# Fitting a helical minibinder to a bacterial DNA polymerase beta domain

An exposed hydrophobic patch ringed by charges poses a double problem: a binder must shield the greasy side chains from water while giving the polar groups around them suitable partners. The target here, a bacterial DNA polymerase beta domain protein region, offered such a site along one helix and its neighboring strand. All structures and outcomes below were computed by a model, and none was measured.

Target sequence: MQSTDKLLKTLQDFKQKHAQEYGLLEIGLFGSVARGELKESSDVDVVIRIERPDLFLLAGLKSELEEVLQCPVDIVTYRENMNPFLKRRIDKEALYA

Starting binder, 81 residues: QQRSAEERELERESEAIERIIDQFEDPRLKRNARRQARKLFRRYESVFRNGGAGGRRKLRKLQRNARNFKQLVTKELKEEQ

Structure prediction before any mutation:
Amino acid sequence: MQSTDKLLKTLQDFKQKHAQEYGLLEIGLFGSVARGELKESSDVDVVIRIERPDLFLLAGLKSELEEVLQCPVDIVTYRENMNPFLKRRIDKEALYA
Amino acid sequence: QQRSAEERELERESEAIERIIDQFEDPRLKRNARRQARKLFRRYESVFRNGGAGGRRKLRKLQRNARNFKQLVTKELKEEQ
């Protein structure tokens, strides 16, 4: 698995290239990768904010991210009404691109 | 008309997605998920009709999108329950 810094740089380039296409407002890393606990078999946890999220758009975004990051991605949309334990963890850990 | 391996795989994925969507208890979530799934299914039909060299690559991308759609809708179902 690539380093956290390399993954974050890849997300920065992805955001610059694709933000308008997806209505992508924010993208970041959280979970084990953001904490520096890298394992080769782990999914990369990615948090996003999108202007108008829907499952079709998210499926495409997840597929594009997996292609550029070359690893499985677990994607989470940041919302006011999301799971409060997950929200707290993201607020504490996330490294935004 | 004979269906390719790719068409059969997408058909199975479509059936799996519909079964997951049918499990939603909230009718608004179910209706919204069905609408979004139909966008995906219409893309399948378009790619199959417009074959050719680029069509295979687009089909592979749509297969990845379908698997990811299924994972995302499954996650949404778990959060409802």

Helices 2 and 3 of the binder faced the target's Leu55, Phe56, Leu58 and Ala59, with polar contacts around the rim. Every swap was made in the binder, and each design was compared with the template, the best sequence up to that point.

## Design 1: Asn65→Asp

Asn65→Asp in helix 3 was expected to reduce affinity. The asparagine had hydrogen-bonded to the target's Ser63, while the aspartate variant could not be placed reliably. A negative charge may have been unwelcome near this helix's glutamates, at least in the starting sequence.

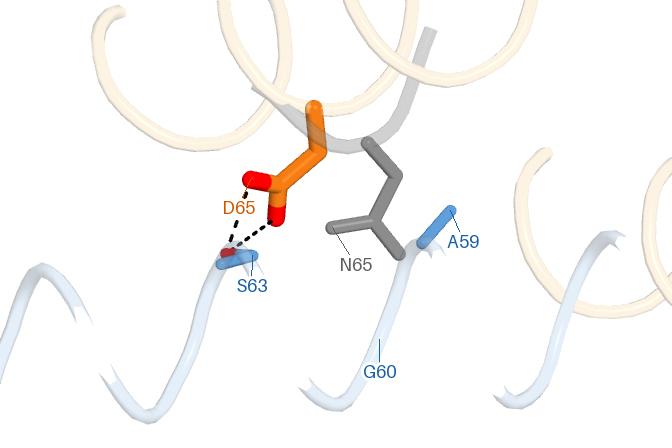
Asn65→Asp near the target's Ala59, Gly60 and Ser63, with the old side chain gray, the new one orange and target residues blue. Dashes in these pictures mark polar contacts in a single prediction; the description keeps to bonds found in a majority of the models.

## Design 2: Asn68→His and Leu72→Phe

Together, Asn68→His and Leu72→Phe came out behind in the prediction. On helix 3, Asn68 had touched the target's Ala59 and Lys62 and hydrogen-bonded to Ser63, while Leu72 lay against Leu58 and Ala59. The new binding geometry was uncertain, and either ring might have crowded the interface.

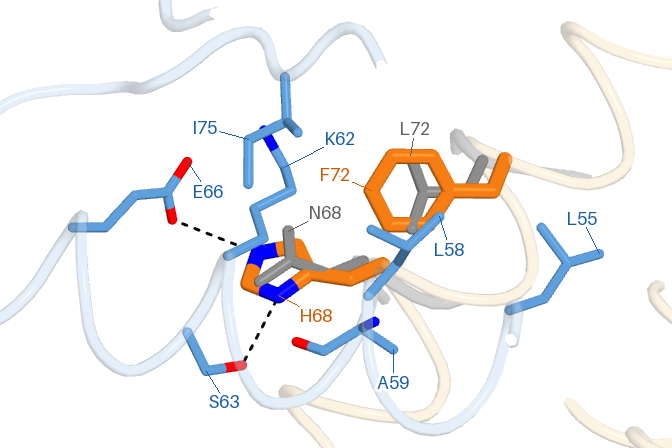
Asn68→His and Leu72→Phe near the target's Leu58, Ala59, Lys62 and Ser63.

## Design 3: Leu72→Arg

With Leu72→Arg, the binder was far less likely to bind, by the model. No dependable arrangement emerged to replace the leucine's contacts with the target's Leu58 and Ala59. Burying a charge against that nonpolar surface was probably too costly.

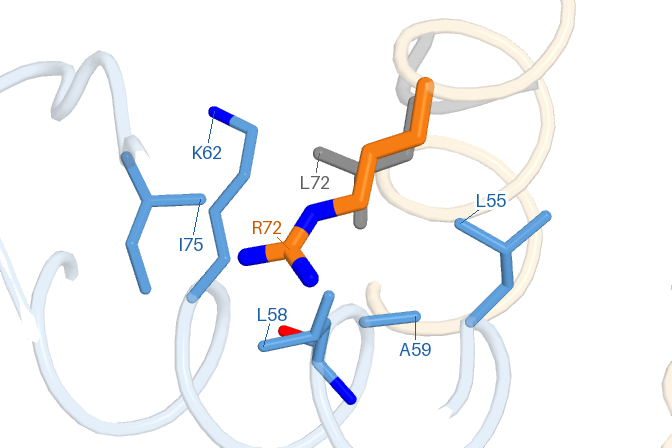
Leu72→Arg laid onto the template's pose, near the target's Leu55, Leu58 and Ala59.

## Design 4: Lys39→Glu and Arg64→Gln

The predicted effect of Lys39→Glu with Arg64→Gln was negative. Lys39 in helix 2 had formed a salt bridge with the target's Asp54, and Arg64 in helix 3 with its Glu67. Reversing one charge and removing the other plausibly weakened the attraction, though the variant's own contacts remained unresolved.

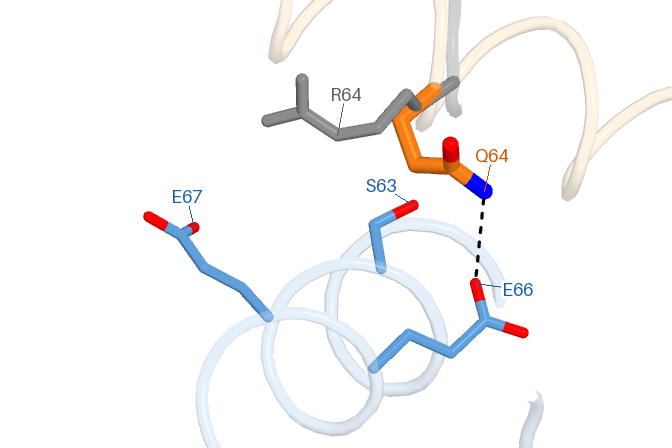
Arg64→Gln near the target's Ser63, Glu66 and Glu67.

## Design 5: Leu40→Tyr

Leu40→Tyr in helix 2 was predicted to diminish binding. Leucine had rested against the target's Phe56. Aromatic rings can stack, but the model found no convincing fit with tyrosine, suggesting that its shape or hydroxyl suited this spot poorly.

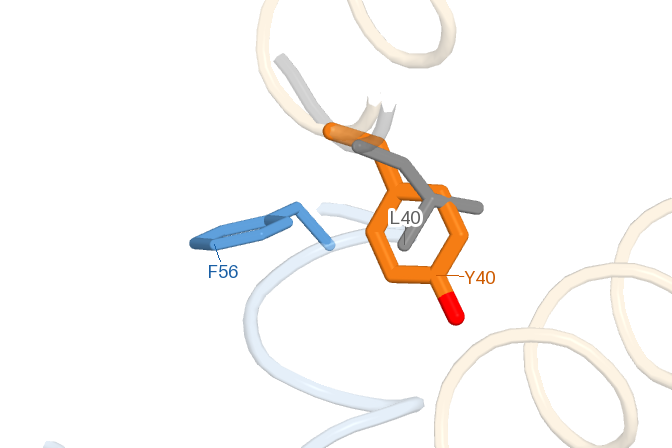
Leu40→Tyr beside the target's Phe56.

## Design 6: Lys39→Tyr

Lys39→Tyr left the binder less likely to bind, by the model. Lysine had offered a charged tip to the target's Asp54 and a flexible hydrocarbon stem to Phe56. Tyrosine presumably could not reproduce that combination, and its position was poorly defined.

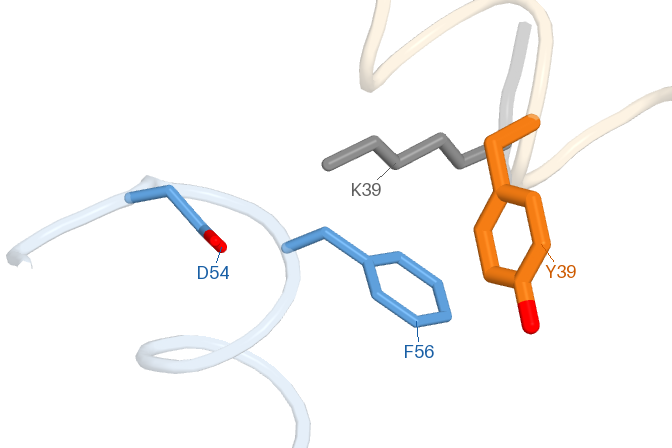
Lys39→Tyr near the target's Asp54 and Phe56.

## Design 7: Asn68→Tyr and Lys75→Phe

Combining Asn68→Tyr and Lys75→Phe was expected to reduce affinity, and gave no trustworthy complex. Asn68 had hydrogen-bonded to the target's Ser63. Lys75, further along helix 3, had paired with Asp74 and the backbone of Ile75 on the target's strand, bonds that a phenyl ring cannot make. Either swap could have been responsible.

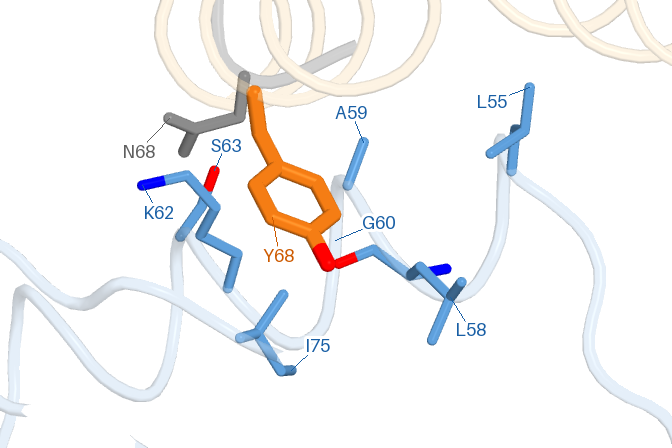
Asn68→Tyr laid onto the template's pose, near the target's Ala59, Lys62 and Ser63.

## Design 8: Lys39→Arg and Phe69→Met

Lys39→Arg with Phe69→Met came out far ahead in the prediction and became the template. Arg39 still leaned on the target's Phe56, but lacked the salt bridge to Asp54. Met69 in helix 3 kept the target's Leu55 and Ala59 and gave up Phe56.

Nearby, the binder's Leu72 reached the target's Leu55 and Ile75, and its Gln36 exchanged a backbone hydrogen bond to Leu55 for contact with Phe56. Flexible methionine may have let the surfaces settle together, although this pair alone could not assign credit.

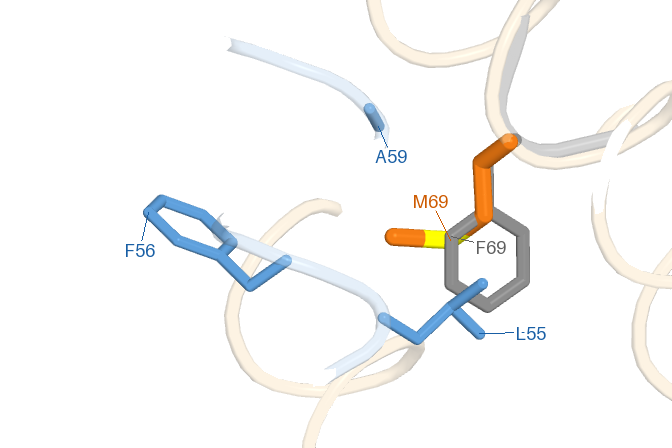
Phe69→Met near the target's Leu55, Phe56 and Ala59.

## Design 9: Lys61→Arg and Leu72→Phe

Lys61→Arg and Leu72→Phe, both in helix 3, were predicted to diminish binding sharply. Lys61 had only grazed the target's Glu64, whereas Leu72 had nestled among Leu55, Leu58, Ala59, Lys62 and Ile75. The variant's placement was unreliable. Crowding by phenylalanine seemed the likelier cause, but was not tested alone.

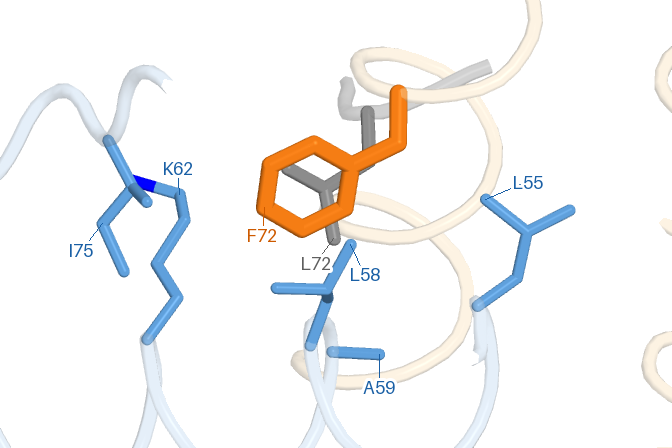
Leu72→Phe near the target's Leu55, Leu58, Ala59, Lys62 and Ile75.

## Design 10: Glu7→Leu

Glu7→Leu was expected to enhance affinity and joined the template. Neither side chain at this helix 1 position made lasting contact with the target, so the contacts did not explain the gain. An indirect effect through the binder's fold or net charge was possible.

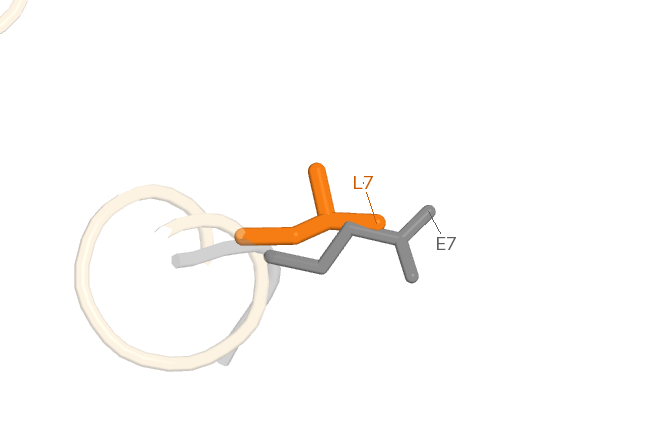
Glu7→Leu, with no target residue close enough to draw.

## Design 11: Leu40→Val and Gln71→Tyr

For Leu40→Val with Gln71→Tyr, the predicted effect was strongly negative. Leu40 had touched the target's Phe56, and Gln71 in helix 3 had hydrogen-bonded to its Lys62. Shorter valine may have fallen out of reach, or tyrosine may have spoiled the hydrogen bond; the modelled complex was too uncertain to say.

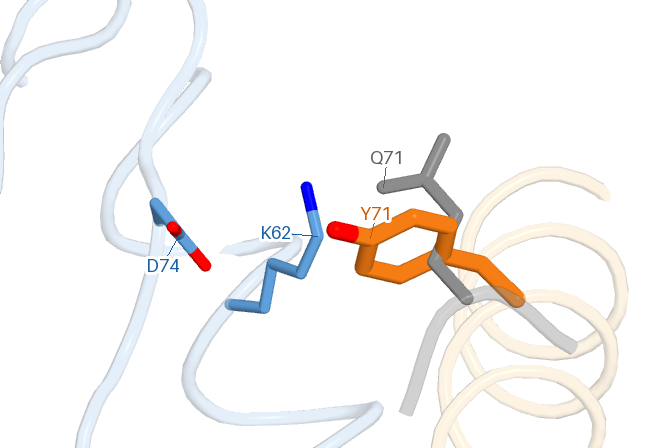
Gln71→Tyr near the target's Lys62 and Asp74.

## Design 12: Met69→Phe

The reversal Met69→Phe came out far behind in the prediction. Phenylalanine regained the target's Phe56, and the binder's Arg39 formed a salt bridge with Asp54. However, the binder's Gln36 lost the target's Phe56, and its Leu72 lost Leu55.

This single swap isolated methionine's value. The rigid ring apparently made its own contacts at the expense of its neighbors' packing, and the restored salt bridge did not compensate.

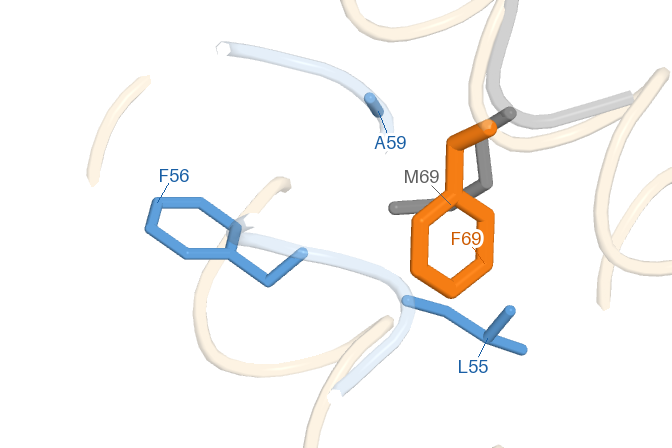
Met69→Phe near the target's Leu55, Phe56 and Ala59.

## Design 13: Leu40→Tyr and Gln71→Arg

Leu40→Tyr plus Gln71→Arg made the binder much less likely to bind, by the model. The former contacts, with the target's Phe56 and Lys62 respectively, gave way to an ill-defined complex. Tyrosine had already fared poorly alone, and arginine may have added repulsion from Lys62.

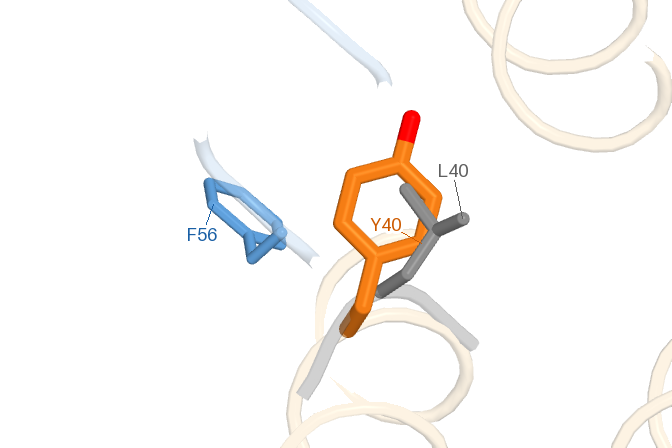
Leu40→Tyr laid onto the template's pose, beside the target's Phe56.

## Design 14: Asn32→Thr, Ala33→Ile and Asn65→Asp

Asn32→Thr, Ala33→Ile and Asn65→Asp left predicted binding about the same, and the template stood. In helix 2, position 32 stayed clear of the target, while Ile33 pressed on Leu55, which alanine had only brushed. Asp65 kept the hydrogen bond to the target's Ser63 and added contact with Ala59.

Elsewhere, the binder's Arg39 gained a salt bridge and its Lys61 lost one. Aspartate's earlier penalty may have depended on context, or been offset here.

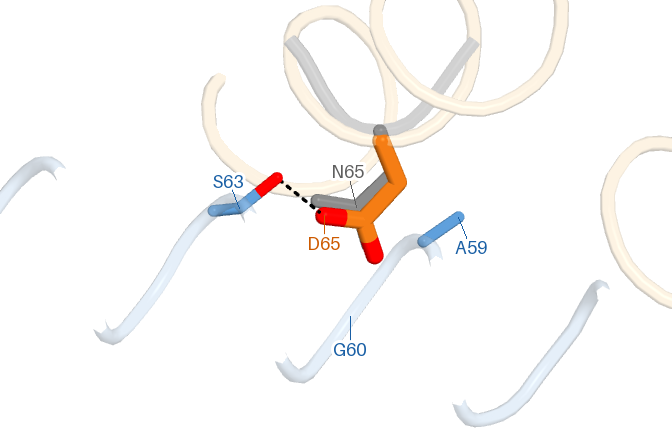
Asn65→Asp near the target's Ala59, Gly60 and Ser63.

## Design 15: Ala16→Gln, Asn68→His and Met69→Phe

Ala16→Gln, Asn68→His and Met69→Phe were expected to reduce affinity greatly, and yielded no clear binding arrangement. Ala16 in helix 1 had made no regular target contact. Asn68 had hydrogen-bonded to the target's Ser63 and Glu66, and Met69 had covered Leu55 and Ala59. Phenylalanine alone could have accounted for the drop, leaving histidine's role uncertain.

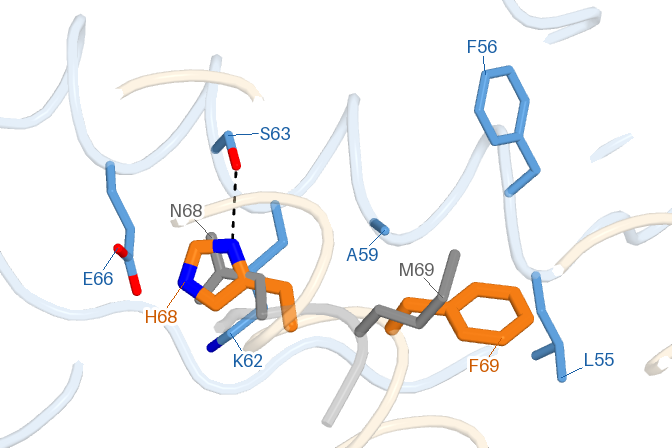
Asn68→His and Met69→Phe near the target's Leu55, Phe56, Ala59, Ser63 and Glu66.

## Design 16: Ala33→Lys, Gly55→Ser and Arg64→Lys

Ala33→Lys, Gly55→Ser and Arg64→Lys were predicted to boost binding and were kept. Lys33 reached across to the target's Leu55, presumably with its hydrocarbon stem. Lys64 moved the salt bridge from the target's Glu67 to Glu66 and also touched Ser63. The binder's Ser55, like the glycine before it, stayed off the interface but may have steadied helix 3.

The binder's Gln36 traded its packing against the target's Leu55 and Phe56 for the backbone hydrogen bond, and its Leu72 lost Leu55. No swap could be credited individually.

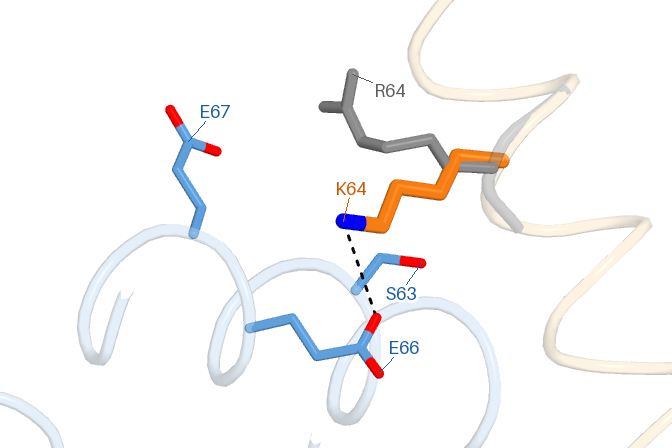
Arg64→Lys near the target's Ser63, Glu66 and Glu67.

## What the target wants from a binder

The best design carried Glu7→Leu, Ala33→Lys, Lys39→Arg, Gly55→Ser, Arg64→Lys and Phe69→Met. It came out far ahead of the start in the prediction, with a confidently modelled interface.

Final binder: QQRSAELRELERESEAIERIIDQFEDPRLKRNKRRQARRLFRRYESVFRNGGAGSRRKLRKLQKNARNMKQLVTKELKEEQ

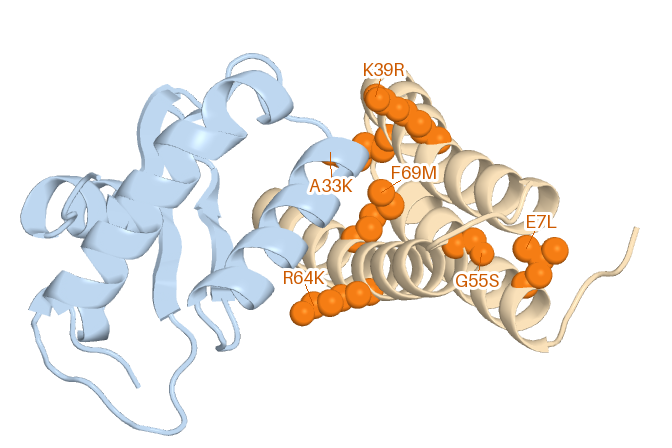
The final complex, with the target pale blue, the binder pale orange and the changed side chains as orange spheres.

At the center, the predictions favored aliphatic side chains on the binder: Met69 against the target's Leu55 and Ala59, Leu72 against Leu58 and Ala59, and Leu40 against Phe56. The binder's Val73 and Lys33 also covered Leu55, and its long, positive Arg39 lay along Phe56.

Around the rim, the favored design matched charges and hydrogen bonds. Its Lys61, Lys64 and Lys75 met the target's Glu64, Glu66 and Asp74, and its Glu79 met Arg79. Its compact Asn65 and Asn68 bonded to the target's Ser63, and its Gln36 to the backbone of Leu55. Most of these were never varied alone.

The clearest things to avoid in the binder, by the model, were phenylalanine at 69, arginine at 72 and tyrosine at 39 or 40. Rings at 68, 71, 72 and 75 also appeared only in losing designs, though always alongside other swaps.